Side chains at the interface between a minibinder and a bacterial HPt domain-containing protein

The surface covered by the binder was mostly helical. It held a patch of leucines flanked by acidic side chains, and beside that a stretch presenting histidine, valine, arginine and asparagine. It belonged to a bacterial HPt domain-containing protein, and a 68-residue minibinder lay across it with two helices. All structures and binding effects here came from computation, not experiment.

Target sequence: MFERFGLKRKLSQDEEIKNSLKKAEKICNELIGHSLKPLDISGYNYTADEAIEELGLDDGLVHQLVEDYVIQILKSKSVFHNHIEDLKKARQENTILDYTPLRELAHKNLGVARNLRIKDAQKILDELMTKDDLEYLSVCLEVLEACAIKLKPKCAYNTMKLIEIKNSI

Starting binder: PSSEEIDQMAHEEYLAIARPLQAKMRAELDAAEAAGEGTPERVAEIKNKYRAIIKKHFKRIFFGIDDN

Folding the sequences together gives this model.
Amino acid sequence: MFERFGLKRKLSQDEEIKNSLKKAEKICNELIGHSLKPLDISGYNYTADEAIEELGLDDGLVHQLVEDYVIQILKSKSVFHNHIEDLKKARQENTILDYTPLRELAHKNLGVARNLRIKDAQKILDELMTKDDLEYLSVCLEVLEACAIKLKPKCAYNTMKLIEIKNSI
Amino acid sequence: PSSEEIDQMAHEEYLAIARPLQAKMRAELDAAEAAGEGTPERVAEIKNKYRAIIKKHFKRIFFGIDDN
């Protein structure tokens, strides 16, 4: 009887992580199969093998660096978004479109993704470096975040919760 | 220089730093084993020392960090 009166089960952290991952997988499947289809990254699954070989590092350290990449992407999301919104505002106001801040942020993250051999991220970040269609670039940013969540779901979840707490203060 | 050339130069800078540090780590691990001090705790201590240094250089070179 008390179950019918709103003793609703609070989701565990593990369940929230799984839900976040499922949402990210859905975003990737829907957008990579359509808007980003030319990138040919559907079904990509990251393995550390190439990065271990190229960096000469053990598996554990490579995975720590991949987590640092995920943290950086998620912290950078709002900055990427603001650069795209500044460009949209300049387009609407018919003023100069300065892509430089967006390209510099994309290049910084692309260098990391290249050296960690995160191949879907590399292709998406190269689009942020080179393409001008702001609606398309907004889709690229959404997929970039979703790919980061897929890459390290627990790390991504914890990072997003910390960002939410910081923003609520 | 092009974006690709900049990234290749950064990659080479990283390897020039990381490879000697990995060699030093392996030498310290080997020395600890030879001295009968190759306990899991000592091995982790040595690995964590060098991993922290290598990670700091990777972050400097590729992340461009001042992420605090």

Each round mutated the reference, meaning the best binder so far, and was compared with it.

Round 1 made Phe63→Val in the binder's second helix, where the ring had rested against target residues Asp68, Tyr69, Gln72 and Val112. The result was a predicted loss. The variant could not be placed reliably, but valine was probably too short to span that site.

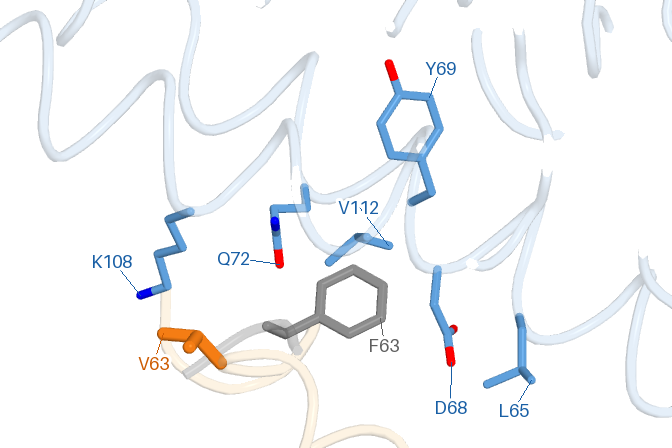
Phe63→Val near target Asp68, Tyr69, Gln72 and Val112, with the old side chain gray, the new one orange and target residues blue. Each close-up shows one of several predicted models, with close polar atoms joined by dashes; the text goes by what most predictions agree on, which may be fewer bonds.

Round 2 made Gln22→Lys in the first helix. The glutamine had touched the target's loop residue Gly56 and hydrogen-bonded to its backbone. This brought a predicted gain, and Lys22 entered the reference. Lysine made the same contacts, so they did not explain the gain, though a positive charge may have suited the nearby target Asp58.

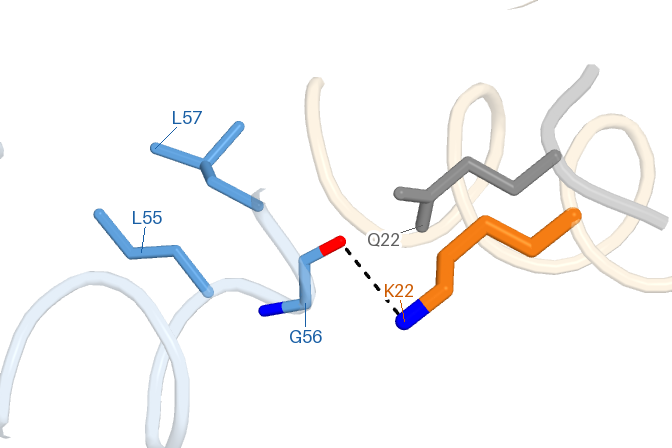
Gln22→Lys beside target Leu55, Gly56 and Leu57.

Round 3 combined Leu15→Met, Phe62→Tyr and Phe63→Ser. In the first helix, Leu15 had grazed target Glu54 and Leu55. In the second, Phe62 had leaned on target Asn115, and Phe63 had filled the site around target Tyr69. A large predicted loss followed, with no dependable model of the complex. Trading a ring for small, polar serine was a plausible cause, but the three effects were not separated.

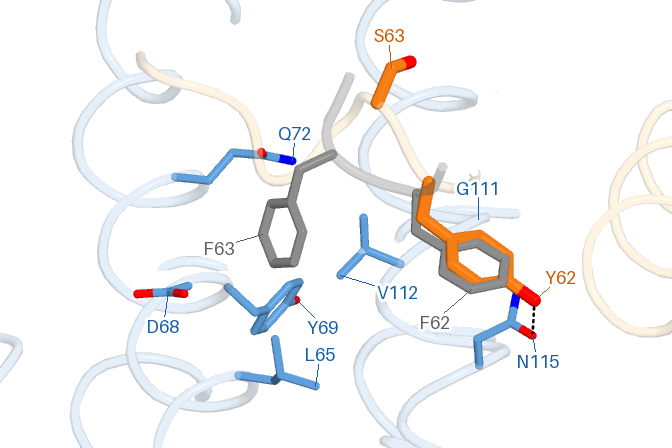
Phe63→Ser and Phe62→Tyr with target Tyr69, Val112 and Asn115.

Round 4 tried Asp7→Tyr in the first helix, where aspartate had formed a salt bridge with target Arg114. It registered as a predicted loss. The new geometry was uncertain, though a bulky, neutral ring would presumably have been a poor substitute for that charge pair.

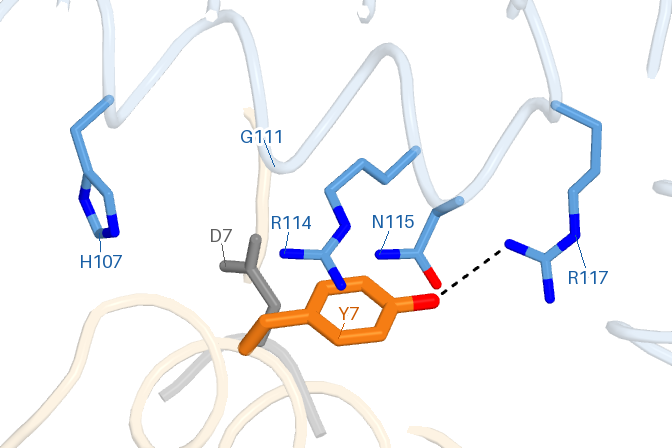
Asp7→Tyr near target His107, Gly111 and Arg114.

Round 5 brought together Ser3→Val, Asp7→Glu and Phe63→His. Ser3, early in the first helix, had touched target His107, Asp7 had paired with target Arg114, and Phe63 had lain against target Tyr69 and its neighbours. The trio gave a predicted loss. Without a trustworthy structure, no single mutation could be blamed.

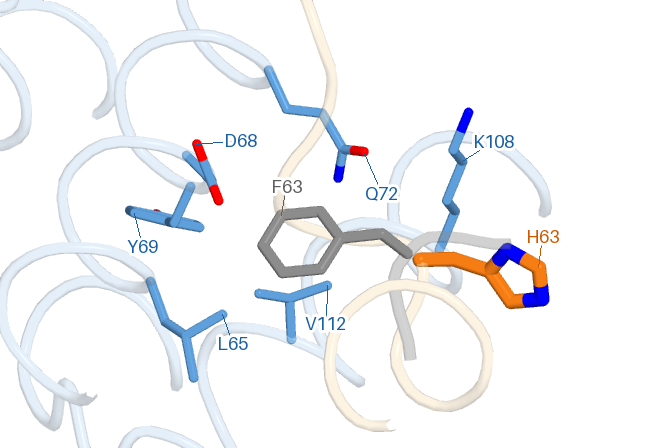
Phe63→His near target Asp68, Tyr69 and Val112, with the variant laid onto the earlier design's pose.

Round 6 made Phe63→His alone, replacing the ring that lay between target Tyr69 and Val112. This too was a predicted loss, and its placement was unresolved. The smaller, more polar histidine probably covered that surface less well.

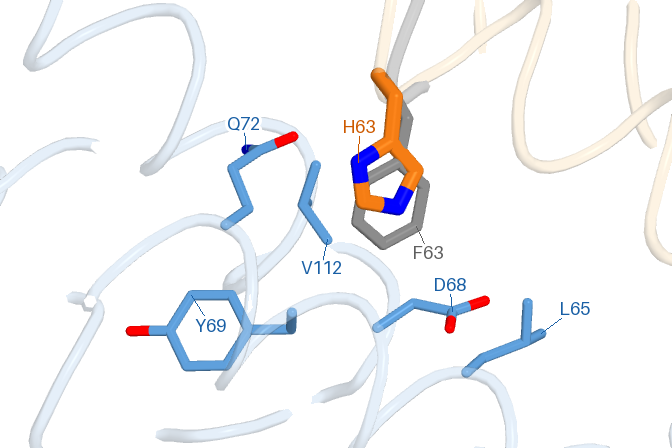
Phe63→His among target Asp68, Tyr69, Gln72 and Val112.

Round 7 added a hydroxyl to the same ring at the same site, with Phe63→Tyr. A loss was predicted. Tyrosine kept the old packing and hydrogen-bonded to the backbone of target Tyr69, while its own backbone bonded to target Lys108. Elsewhere, however, binder Ser3 and Arg51 stopped packing against target His107 and Asp58, respectively. Accommodating the hydroxyl may have shifted the binder, costing more than the new bonds returned.

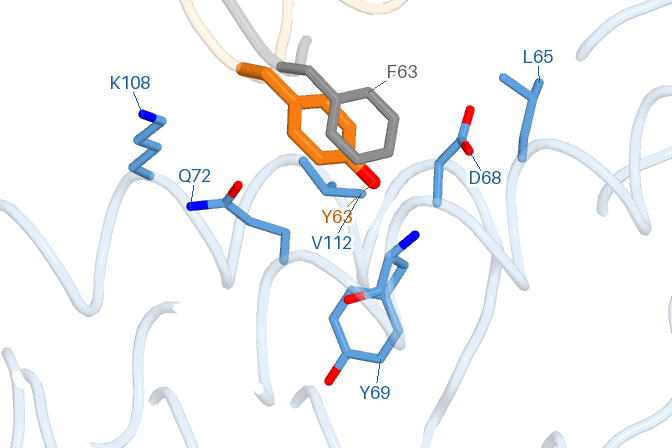
Phe63→Tyr with target Tyr69, Gln72, Lys108 and Val112.

Round 8 changed the second helix with Ile54→Val, Phe62→Asn and Phe63→Leu. The old residues had touched target Leu61, Asn115 and the Tyr69 site, respectively. Predicted binding was about level, and the reference stayed. Val54 reached target Leu57 and Leu61, Asn62 hydrogen-bonded to target Asn115, and Leu63 only brushed target Lys108. The binder's first helix also gained contacts with target Leu55 and Leu57, so improvements elsewhere may have offset the missing ring at position 63.

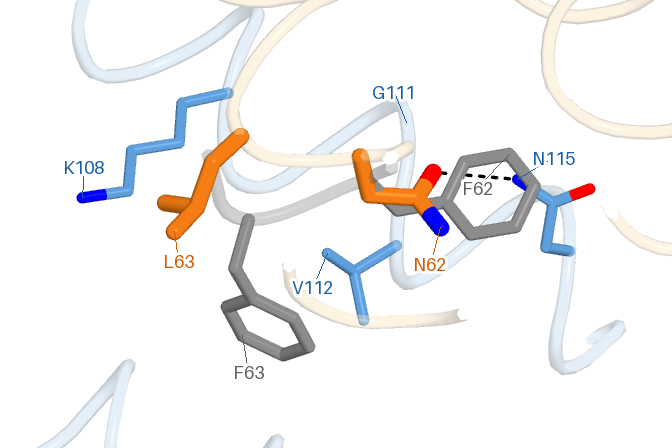
Phe63→Leu and Phe62→Asn near target Lys108, Val112 and Asn115, with the old binder laid onto the new pose.

Round 9 made Lys55→His in the second helix. Lysine had stretched along target Leu61 and Leu65, hydrogen-bonding to Gln64 and forming a salt bridge with Asp68. The swap produced a predicted loss. No reliable arrangement emerged, but histidine likely lacked the reach and charge for that role.

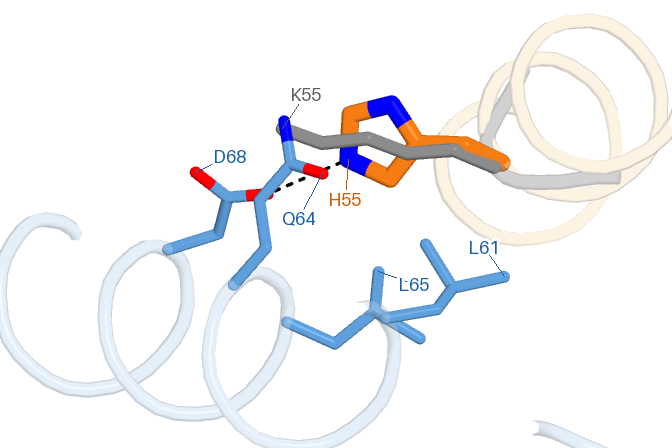
Lys55→His beside target Leu61, Gln64, Leu65 and Asp68.

Round 10 joined Ile6→Ser, Lys59→His and Phe62→Leu. Ile6, in the first helix, had met target His107. In the second, Lys59 had paired with target Asp68, and Phe62 had touched target Asn115. The prediction was a loss, with the binder's position unclear. Reduced packing or a forfeited salt bridge could each have contributed.

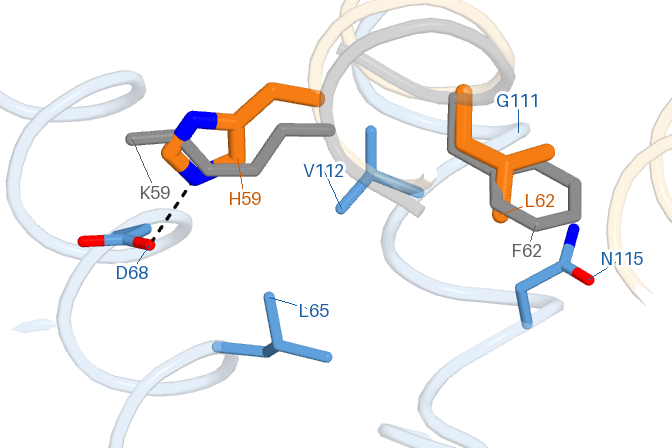
Phe62→Leu and Lys59→His with target Asp68, Val112 and Asn115.

Round 11 isolated Phe62→Leu, removing the ring next to target Asn115. That sufficed for a predicted loss. The complex was too uncertain to show why, although leucine's shape may have fitted poorly there.

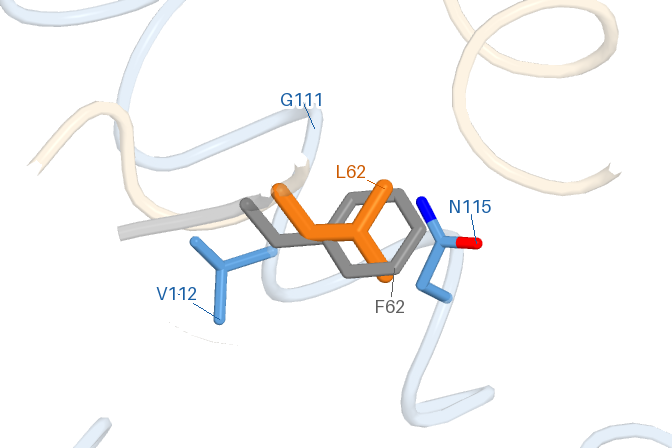
Phe62→Leu near target Gly111, Val112 and Asn115.

Round 12 made Glu4→Val, Lys22→Gln and Lys55→Ser. Glu4, in the first helix, had skimmed target Arg114, Lys22 had bonded to target Gly56, and Lys55 had spanned target Leu61 to Asp68. Together they incurred a predicted loss, and no firm structure was obtained. Undoing round 2 probably hurt, as might shortening Lys55.

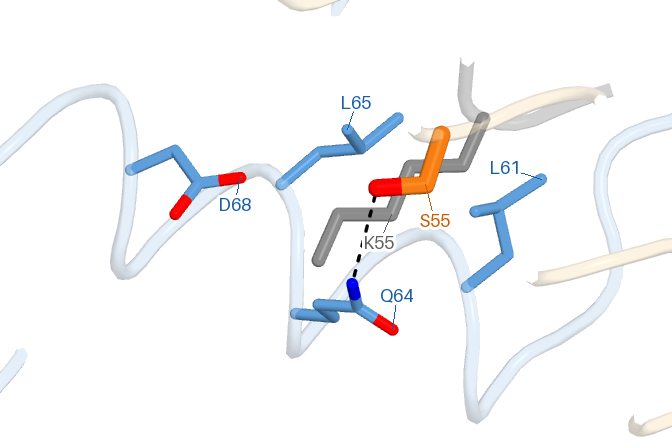
Lys55→Ser with target Leu61, Gln64, Leu65 and Asp68.

Round 13 tried Phe62→Ile, again where the ring had met target Asn115. The predicted gain was large, and Ile62 was carried forward. Isoleucine nestled against both Val112 and Asn115 of the target, while binder Ser3 and Glu4 gained contacts with target Arg114. Since its isomer leucine had lost ground, shape probably mattered more than greasiness: isoleucine branches closer to the backbone, which may have seated the binder better.

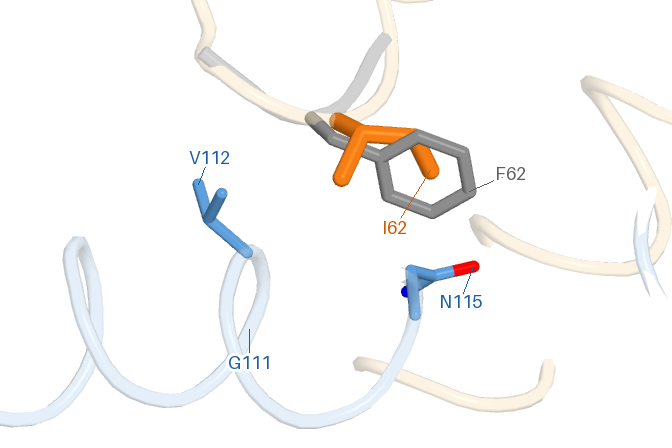
Phe62→Ile near target Gly111, Val112 and Asn115.

Round 14 combined Met25→Glu, Arg51→Asn and Lys59→Arg. Met25, in the first helix, had no lasting partner, while Arg51 and Lys59 in the second had formed salt bridges with target Asp58 and Asp68, respectively. A predicted gain put all three into the reference. Asn51 hydrogen-bonded to target Asp58 and touched Leu61, Arg59 kept its bridge, and Glu25 stayed unengaged. Binder Lys55 lost its hold on target Leu65 and Asp68. The fit of Asn51 may have helped, but its share was not isolated.

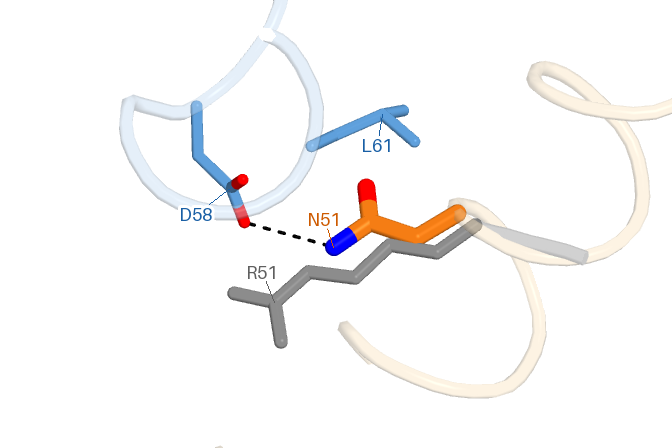
Arg51→Asn beside target Asp58 and Leu61.

Round 15 made Tyr14→Phe in the first helix. Tyrosine had rested on target Leu55 and hydrogen-bonded to its backbone. Removing the hydroxyl yielded a predicted gain, and Phe14 was kept. The ring now contacted target Leu55 and Leu57, suggesting that this patch preferred a wholly nonpolar partner. Binder Lys22 also gained a salt bridge with target Asp58, although binder Glu25 now sat near that same negative charge.

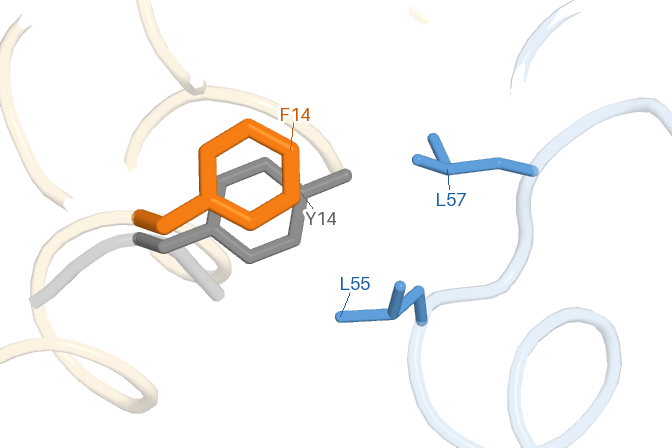
Tyr14→Phe with target Leu55 and Leu57.

Round 16 made Asp7→Gln, Ile54→Val and Phe63→Ile. Asp7 had engaged target His107, Gly111 and Arg114, Ile54 had covered target Leu57 and Leu61, and Phe63 had occupied the target's Tyr69 site. This came out as a predicted loss. Gln7 offered hydrogen bonds but no salt bridge, Val54 kept both leucines, and Ile63 missed target Tyr69 and Gln72. Binder Ser3 and Glu4 also released target Arg114, so both ends of the interface may have suffered.

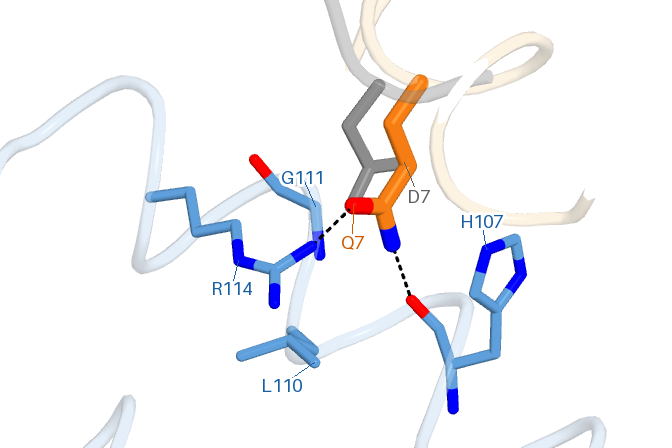
Asp7→Gln among target His107, Leu110, Gly111 and Arg114.

Round 17 tried Ser3→Glu, where serine had touched target His107 and hydrogen-bonded to Arg114. Predicted binding was essentially unchanged, so Ser3 remained. Glutamate lay against target His107 and Met129, with a bond from its backbone to the histidine, apparently exchanging one set of contacts for a comparable one.

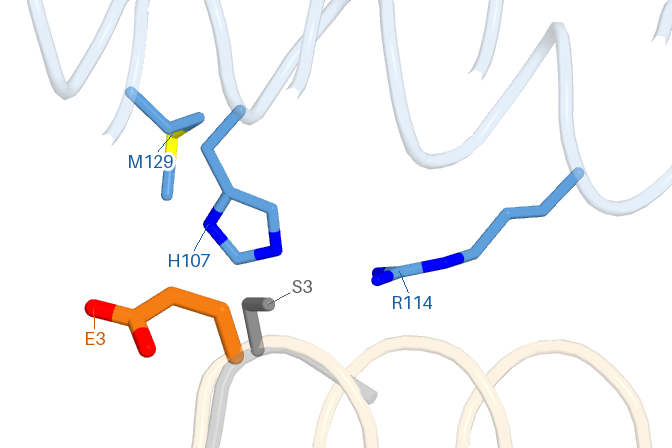
Ser3→Glu near target His107, Arg114 and Met129.

Round 18 combined His11→Arg, Leu15→His and Asn51→Asp. His11, in the first helix, had hydrogen-bonded to target Asn115, Leu15 had touched target Leu55, and Asn51 had bonded to target Asp58. The predicted loss was large. Arg11 and His15 both formed bonds with target Glu54, but Arg11 sat near target Arg117, and Asp51 near target Asp58. Binder Asp7 also lost its bond to target His107. Repulsion between like charges plausibly outweighed the additions.

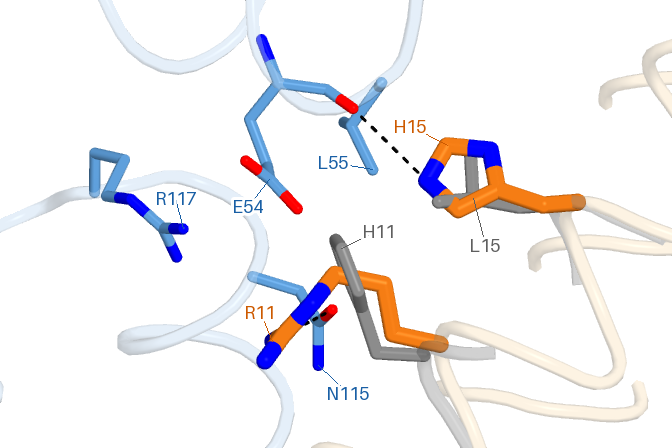
His11→Arg and Leu15→His with target Glu54, Leu55, Asn115 and Arg117.

Round 19 made Ile6→Gln, Lys22→Thr and Ile65→Ser. Ile6 had rested on target His107, Lys22 had paired with target Asp58, and Ile65, in a loop, had scarcely reached target Gln72. The outcome was a predicted loss. Gln6 still met the histidine, Ser65 had no stable partner, and Thr22 only grazed target Gly56 and Leu57. The vanished salt bridge was a likely contributor.

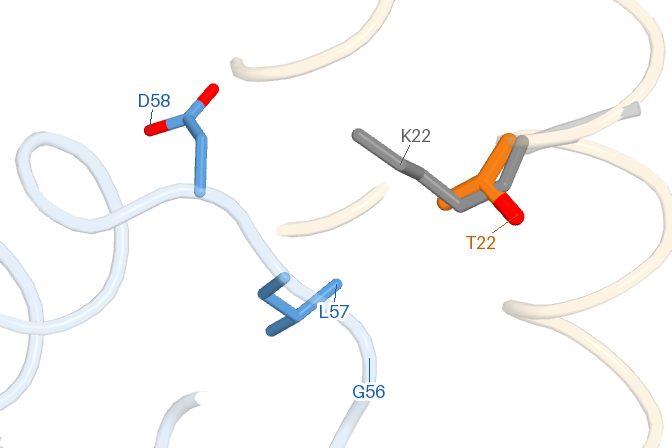
Lys22→Thr beside target Gly56, Leu57 and Asp58.

The best design overall was the reference from round 15, a large predicted gain over the start, with a confidently modelled interface. It carried Tyr14→Phe, Gln22→Lys, Met25→Glu, Arg51→Asn, Lys59→Arg and Phe62→Ile.

Final binder: PSSEEIDQMAHEEFLAIARPLKAKERAELDAAEAAGEGTPERVAEIKNKYNAIIKKHFRRIIFGIDDN

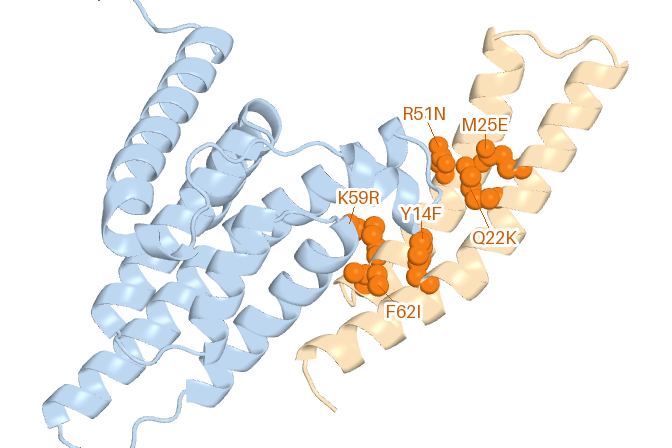
The final complex, with the target pale blue, the binder pale orange and side chains that differ from the start as orange spheres.

For this target, the predictions favored a nonpolar centre, with binder Phe14, Leu15, Ile54 and Phe58 covering the target's leucines, although Phe58 was never varied. They favored isoleucine at binder position 62, against target Val112 and Asn115, and phenylalanine at 63, where every lone substitution brought a predicted loss.

Around that centre they favored complementary polar groups: binder Asp7 for target Arg114, binder Lys22 and perhaps Asn51 for target Asp58, and long, positive side chains at binder positions 55 and 59 for the target helix bearing Gln64 and Asp68. They argued against hydroxyls on the rings at binder positions 14 and 63, against leucine at 62, and, less certainly, against a positive charge beside target Arg117 or an acid at binder position 51, facing target Asp58.